Substitutions in a minibinder against a STAS/SEC14 domain-containing protein

The binder covers a surface of loops and a helix, rich in aromatic side chains, on a STAS/SEC14 domain-containing protein from Planctomycetia. Every structure and binding outcome here is a computer prediction, and none is measured.

Target sequence: MELQEHRLQDWSEIKVRYFTDPDAEPSYIKILVIKYAGEYRWGSQGQPDAIYMRAMAQAGIEAFQPLGVIHDASELSYRWGNNINEVFQNVDFKPPLVPVAVVIGPGCEPGMPYLWSLLATNESVDRGETVYFRSLETAWKFVEARLAETES

Starting binder, 86 residues: MDKEEVFETVMKLLAGYISDFAKIELLDREKIKEAKEEGREKVLNYPEFSESDKETGLSVIDTQFDLIDSHAKGQERARARAEQRQ

Folding the sequences together gives this model.
């Protein structure tokens, strides 16, 4: 029987990388940073990008079992497509909710002009289940603060 | 039109709404819904749009107003969280 090989990375040109706090040990990851770089395709053509990004995010979360998550989209280019929210929002991390932050960069301004403009005068924007930032530093501080609240 | 031209046209139609909502300290979800319906009507009545262009344009409208509405939901959750700490 001949089987056809498939590769998940063929679904999207977006690169997904994983980073942890500098003192992380394999058995204890406090914060996982999942970094996305590249172009999210337009409208429904971006659905494979969202599927890939979400699959890779879930794989990282499953493998590293972090207490908090930062989605770093600072090098992502995004203009339009409803599916991107499936990557960042309503990610099933189970109760109790794991603190989740999202970092966006200038490549997301065309698709998120409302959010981008708010972040010019606000350190963060709370969208319910996730909080948005322009920098990894502020996102990291937020996640640390939320983790400290729940560790009491 | 190609999808980029539709997107840019619709974002121009929305620019005022986006600017106005970005200035509001406490968002009203009913006003967001009303503005969304106004934006959808502008797309449906845009004379140069084909039926395919309208589908694309409505999706762009919905995406942008869902972002604004999500922020309004976030304000509600933040208020509830602060009340629980008191």

The binder uses its first and third helices. Its Lys3, Phe7, Thr56 and Val60 gather around target Trp80, while its Ile18, Ala22, Ile68 and His71 surround target Tyr114. Each design modifies the best so far, called the working design, and all substitutions are in the binder.

1. Ala22Gly, Gln64Glu and Ala78Arg: a large predicted regression from the starting design. Originally Ala22 rests against target Tyr114, Gln64 hydrogen-bonds to the backbone of target Gly111, and Ala78 grazes target Asp126. The variant cannot be placed reliably. Glutamate lacks glutamine's hydrogen-bond donor and glycine can loosen a helix, so either may contribute.

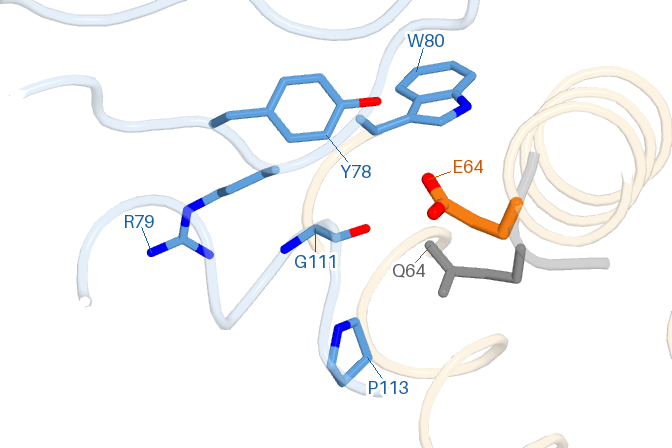
Gln64Glu overlaid on the earlier pose near target Gly111 and Pro113, with the old side chain gray, the new one orange and target residues blue. These views use one predicted model apiece and draw its polar contacts as dashes; the discussion ignores those that don't recur across predictions.

2. Glu4Val, Ile18Trp and Thr56Tyr are expected to weaken binding greatly. Valine cannot keep Glu4's salt bridge to target Arg79. Large rings may crowd the sites where Ile18 meets target Pro113 and Tyr114 and Thr56 meets target Trp80, though no dependable complex emerges to show this.

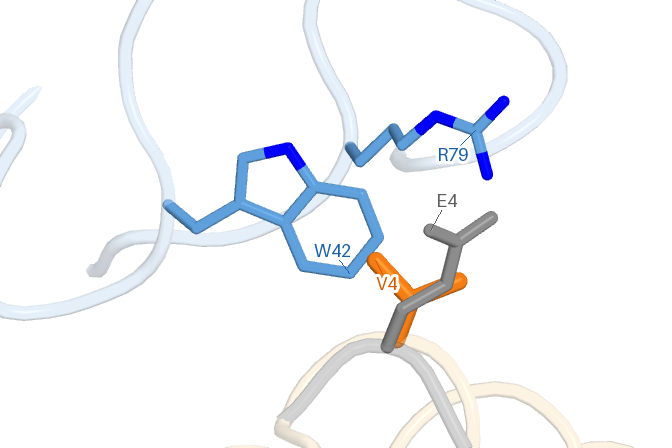
Glu4Val overlaid on the earlier pose, with target Trp42 and Arg79.

3. The Lys3Arg, Leu67Arg and Arg85Gln variant shows sharply reduced predicted binding. Its placement is uncertain. In the working design, Lys3 touches target Trp80, Arg85 pairs with target Glu149, and Leu67 lies against target Met112 and Arg127, where an added positive charge could be repelled.

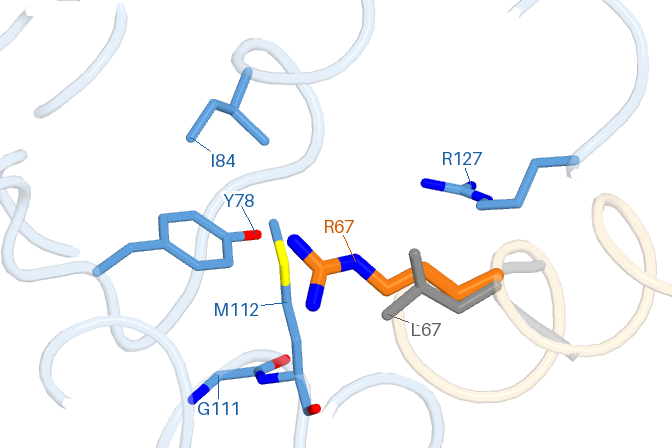
Leu67Arg overlaid on the earlier pose, with target Met112 and Arg127.

4. Glu4Ser, Ile18Met and Leu67Asp: a large computed setback, with no settled binding geometry. Serine gives up the charge that pairs with target Arg79, and methionine replaces a branched side chain at target Pro113 and Tyr114. Aspartate may be too short and polar to cover target Met112 as leucine does.

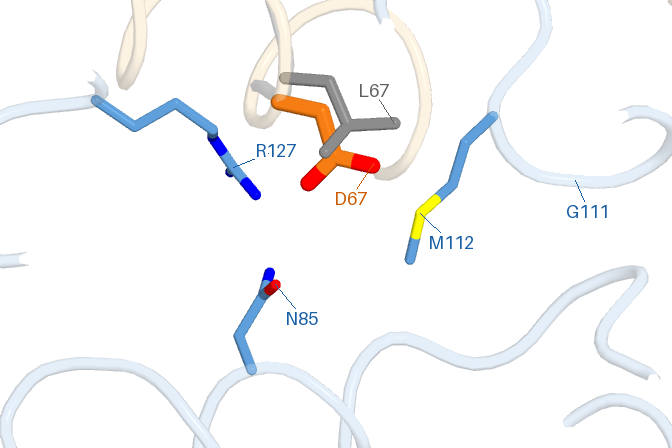
Leu67Asp overlaid on the earlier pose, with target Gly111, Met112 and Arg127.

5. Val60Ile, Ser70Gly and Arg77Glu are expected to weaken binding severely. These third-helix positions originally contact target Trp80, Arg127 and Gly128, respectively, and their new contacts are unresolved. Glycine removes the hydroxyl that bonds to target Arg127 and may soften the helix, but its effect is not isolated.

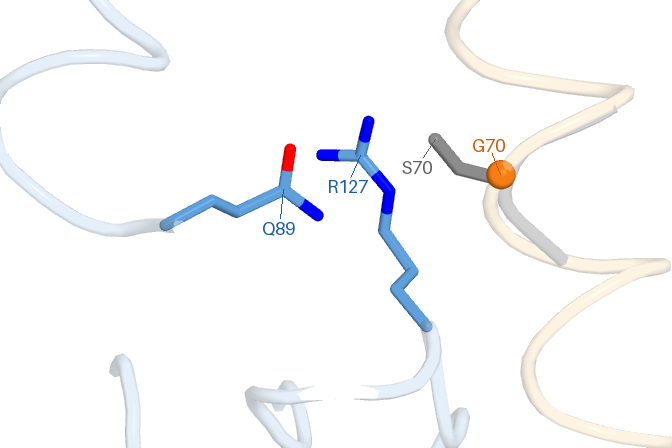
Ser70Gly overlaid on the earlier pose, with target Gln89 and Arg127.

6. The Leu67Gln and Ile68Gly variant shows much poorer modelled binding. The binder shifts, and position 67 trades target Met112 and Arg127 for target Leu115 and a hydrogen bond to target Tyr78. Gly68 scarcely reaches target Tyr114, which also loses binder Ala22 but gains binder Phe21. Stripping isoleucine from that ring is a plausible cause.

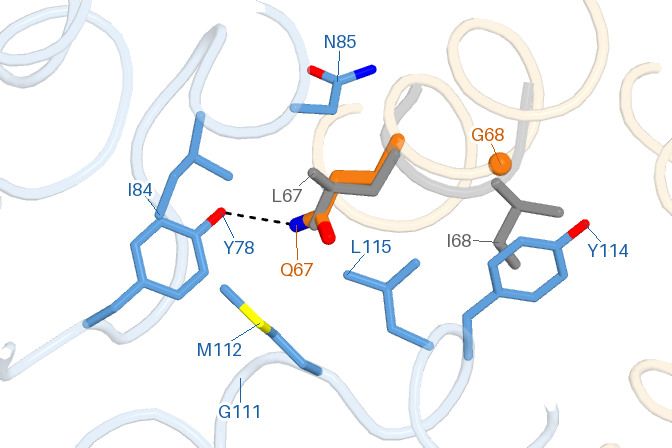
Leu67Gln and Ile68Gly near target Tyr78, Tyr114 and Leu115, with the old binder overlaid on the new pose.

7. Gln64Arg, Ser70Ala and Gly74Arg: a steep predicted regression, without a trustworthy arrangement. The side chains that hydrogen-bond to target Gly111 and Arg127 are both replaced. Arg74 also adds bulk where glycine only skims the target's Asp126 to Gly128 loop, possibly crowding it.

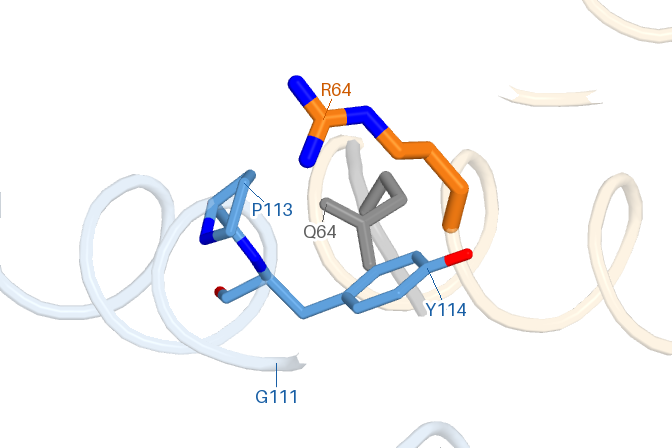
Gln64Arg with target Gly111, Pro113 and Tyr114.

8. Lys3Met, Glu4Asn and His71Asn are expected to weaken binding. Met3 keeps target Trp80 and adds target Trp42, but Asn4 loses the salt bridge to target Arg79. Asn71 preserves the hydrogen bond to target Tyr114 while losing target Leu118 and Val125, suggesting that the surface covered by a ring matters here.

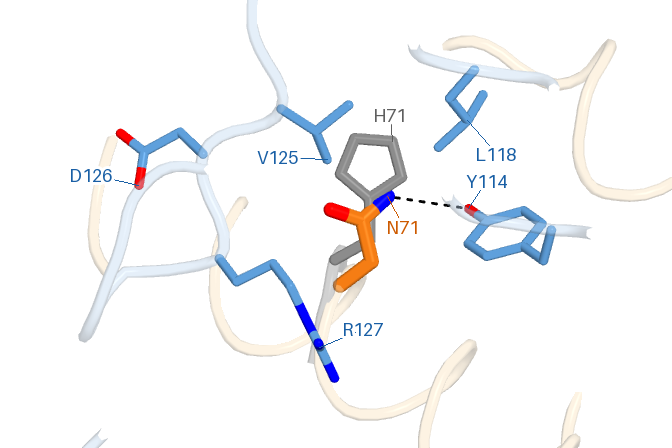
His71Asn with target Tyr114, Leu118 and Val125.

9. The Ser59Asp, Thr63Asp and Leu67Gln variant shows improved predicted binding and becomes the working design. Asp59 leans against target Trp80 in place of serine's hydrogen bond, and position 63 switches its hydrogen bond from target Asn82 to target Tyr78. Gln67 keeps leucine's contacts with target Met112 and Arg127 and adds a bond to the backbone of target Gly111. Glutamine's length and amide tip may suit this partly polar site, although the three substitutions share the credit.

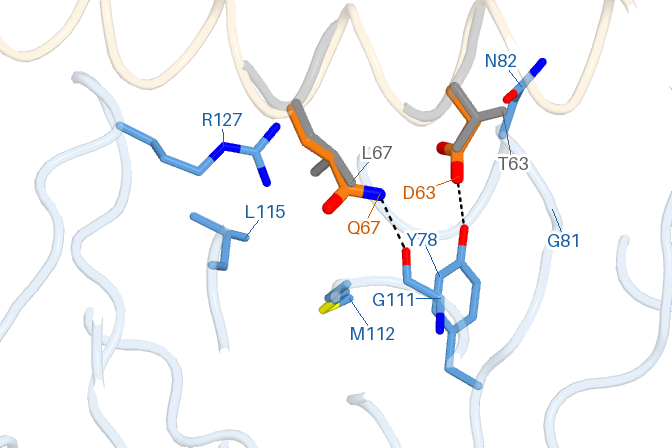
Leu67Gln and Thr63Asp with target Tyr78, Asn82, Gly111 and Met112.

10. Glu4Ile and Ala78Gly: essentially no predicted change, and neither is kept. Isoleucine loses the salt bridge but lies against target Trp42 and Arg79, so nonpolar contact may compensate. Gly78 gives up only a marginal contact with target Asp126.

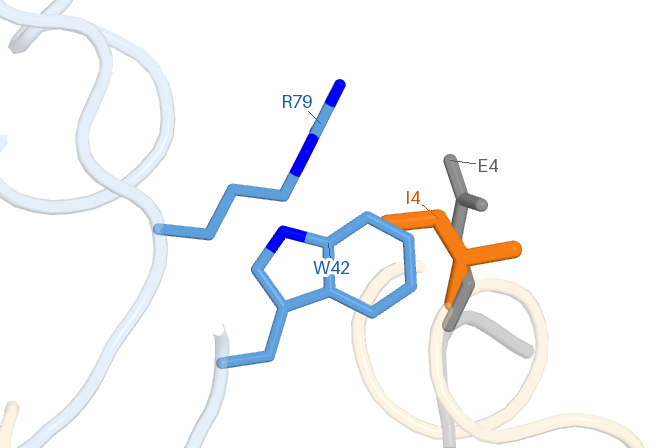
Glu4Ile with target Trp42 and Arg79.

11. Phe7Leu and Asp63Trp are expected to weaken binding greatly. Phe7 spans target Trp42, Arg79 and Trp80, which leucine may cover less well. Tryptophan replaces the small hydrogen-bond partner of target Tyr78 with a bulky ring. The variant finds no reliable position.

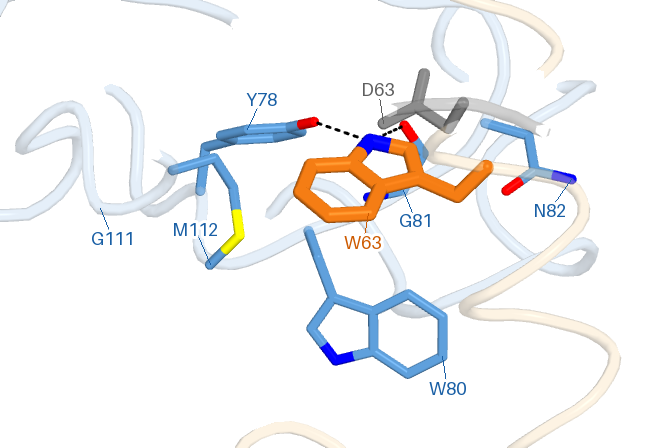
Asp63Trp with target Tyr78, Trp80 and Asn82.

12. The Ile68Phe and Arg77Ile variant shows far weaker computed binding. The binder sits differently, and neither new residue holds a stable contact, whereas Ile68 meets target Tyr114 and Arg77 meets target Gly128. Phenylalanine may not fit the space that isoleucine fills.

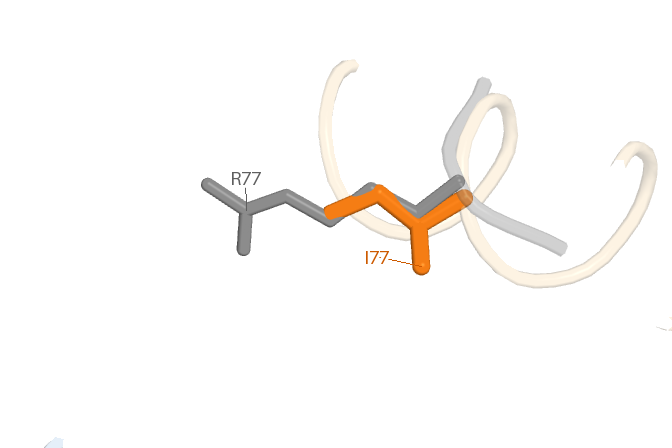
Arg77Ile, with the old binder overlaid on the new pose and no target residue near enough to draw.

13. Gln67Leu and His71Ala: a large predicted regression. The binder shifts, Leu67 loses the bond to target Gly111, and Ala71 touches target Arg127 instead of target Tyr114 and Val125. Binder Ser70 also lets go of target Arg127. As in design 8, removing the ring at 71 may be costly.

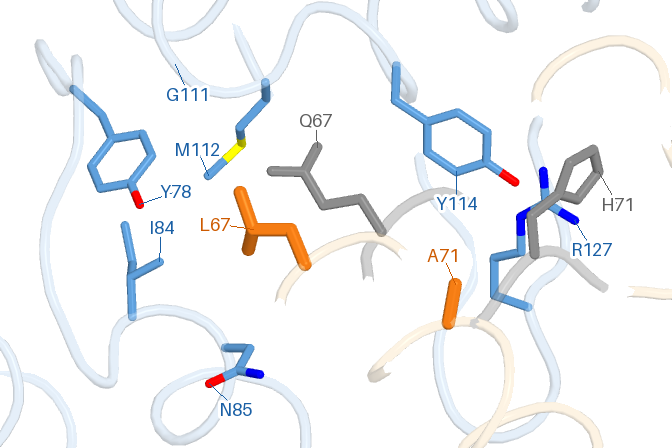
Gln67Leu and His71Ala with target Gly111, Tyr114 and Arg127.

14. Ile68Asp and Arg77Gln are expected to weaken binding severely. Their former partners are target Tyr114 and Gly128, and the new interface is undefined. A carboxylate is probably a poor replacement for hydrocarbon against the tyrosine ring.

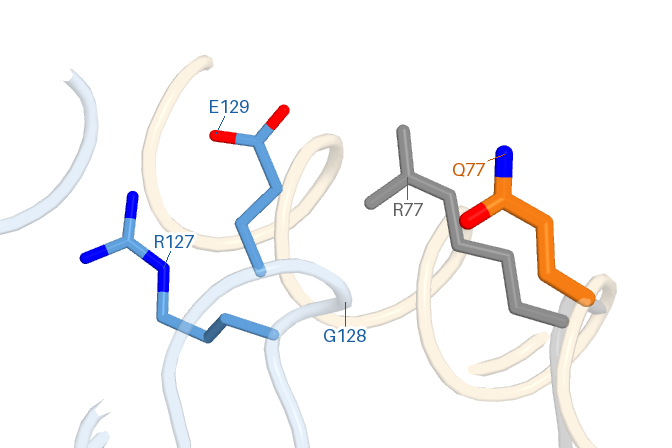
Arg77Gln overlaid on the earlier pose, with target Arg127, Gly128 and Glu129.

15. The Phe21Ala, Asp63Leu and Gln64Leu variant shows greatly reduced predicted binding. No convincing complex results. Leucines cannot supply the hydrogen bonds to target Tyr78 and Gly111, which may matter more than Phe21's faint contact with target Tyr114.

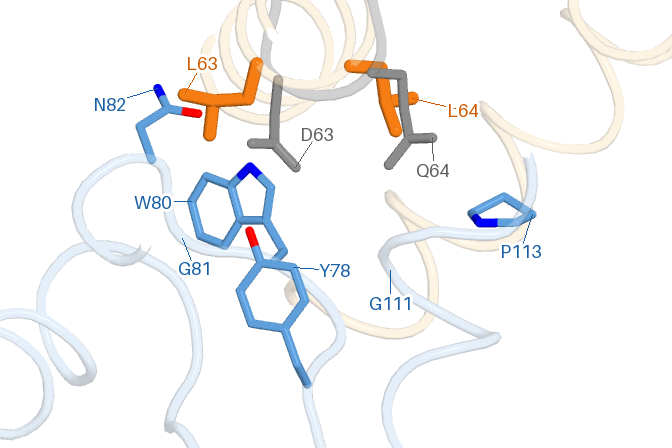
Asp63Leu and Gln64Leu overlaid on the earlier pose, with target Tyr78 and Gly111.

16. Asp63Glu and Arg77Tyr: about level with the working design in the prediction, and not retained. Glu63 exchanges target Tyr78 for hydrogen bonds to target Trp80 and the backbone of target Asn82, so this loop seems to offer alternative polar partners. Tyr77 loses target Gly128, hinting that position 68 is the greater problem in designs 12 and 14.

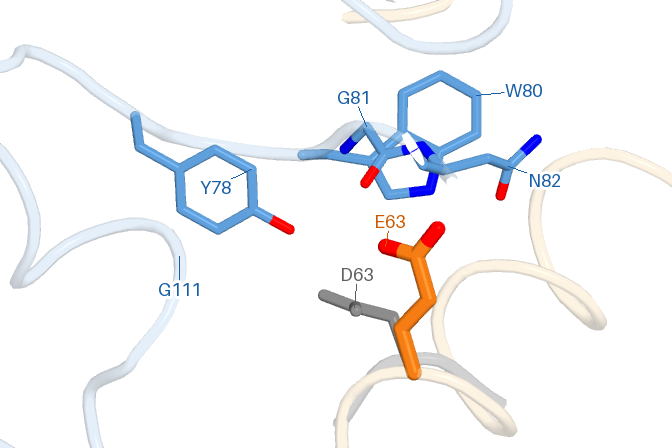
Asp63Glu with target Tyr78, Trp80 and Asn82.

17. Phe7Thr and Leu27Met are expected to weaken binding greatly. The variant's contacts cannot be assigned. Leu27, in a binder loop, only brushes target Tyr114, so losing Phe7's ring against target Trp42, Arg79 and Trp80 is the likelier cause.

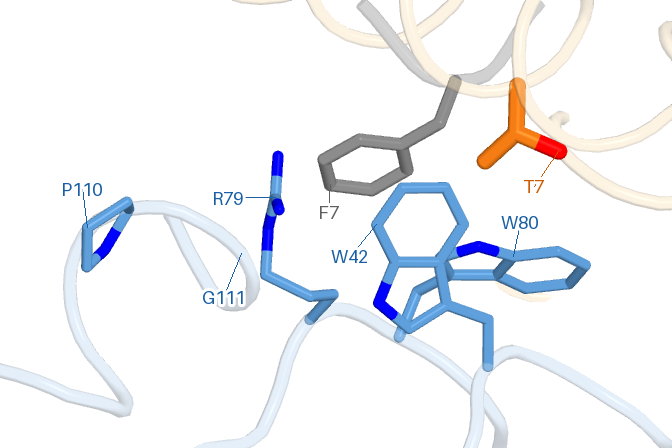
Phe7Thr overlaid on the earlier pose, with target Trp42, Arg79 and Trp80.

18. The Ala15Lys, Gln67Leu and His71Phe variant shows roughly unchanged modelled binding and is not kept. Position 15 has no lasting contact before or after. The binder shifts, and Phe71 reaches target Tyr114, Leu115, Arg127 and Tyr132. Leu67 moves to target Asn85 without the bond to target Gly111, and Ser70 loses target Arg127, so gains and losses may cancel.

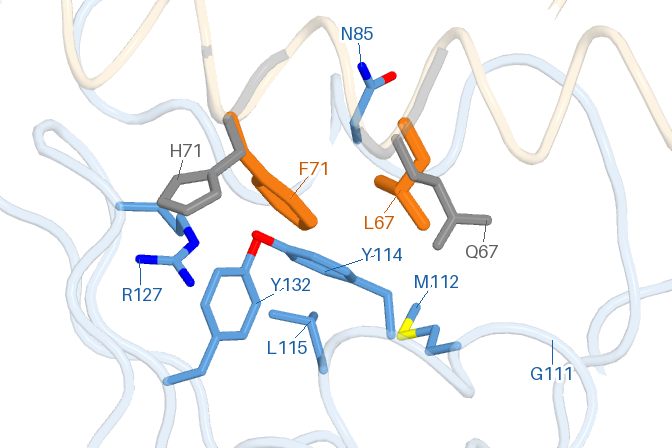
His71Phe and Gln67Leu near target Asn85, Tyr114 and Tyr132, with the old binder overlaid on the new pose.

19. Ile61Ala and His71Phe: a predicted improvement on the working design, and both are kept. Phe71 gives up histidine's hydrogen bond but nestles among target Tyr114, Leu115, Val125, Arg127 and Tyr132, while Gln67 still bonds to target Gly111. Binder Phe7, Phe21 and Asp63 gain contact with target Pro110, Tyr114 and Trp80, respectively. Position 61 has no persistent target contact as either residue, so the ring's fit in this largely nonpolar pocket is the likelier explanation, though it is not tested alone.

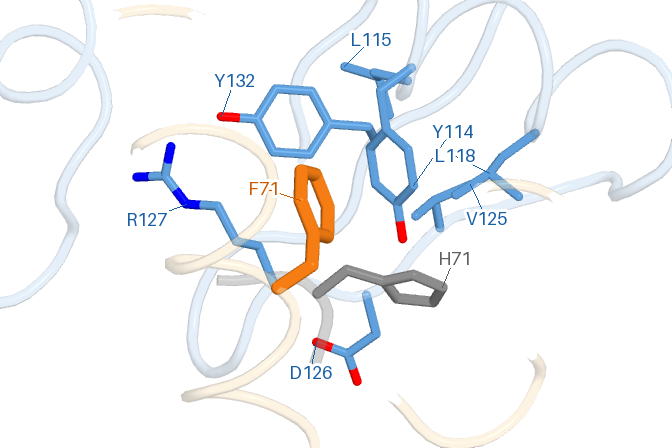
His71Phe with target Tyr114, Leu115, Val125, Arg127 and Tyr132.

Design 19 is the best overall and is predicted to bind far better than the start. It carries Ser59Asp, Ile61Ala, Thr63Asp, Leu67Gln and His71Phe, and its interface is modelled with confidence.

Final sequence: MDKEEVFETVMKLLAGYISDFAKIELLDREKIKEAKEEGREKVLNYPEFSESDKETGLDVADDQFDQIDSFAKGQERARARAEQRQ

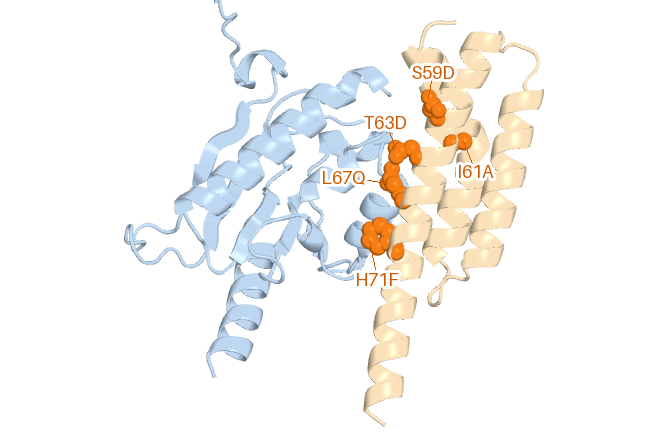
The final complex, with the target pale blue, the binder pale orange and side chains that differ from the start as orange spheres.

Against this target, the predictions favor two aromatic anchors on the binder: Phe7 beside target Arg79 and Trp80, and Phe71 in the pocket lined by target Tyr114 and Tyr132. Between them they favor an acidic residue at 63 facing the target's Tyr78 loop, glutamines at 64 and 67 bonding to the backbone of target Gly111, and a medium-sized hydrophobic residue, Ile68, against target Tyr114. Binder positions 4 and 77 appear more tolerant. The predictions disfavor losing the ring at 7 or 71, large nonpolar residues at 63, charges at 64 or 67, and glycine, aspartate or phenylalanine at 68, although each of these lessons comes from substitutions made in combination.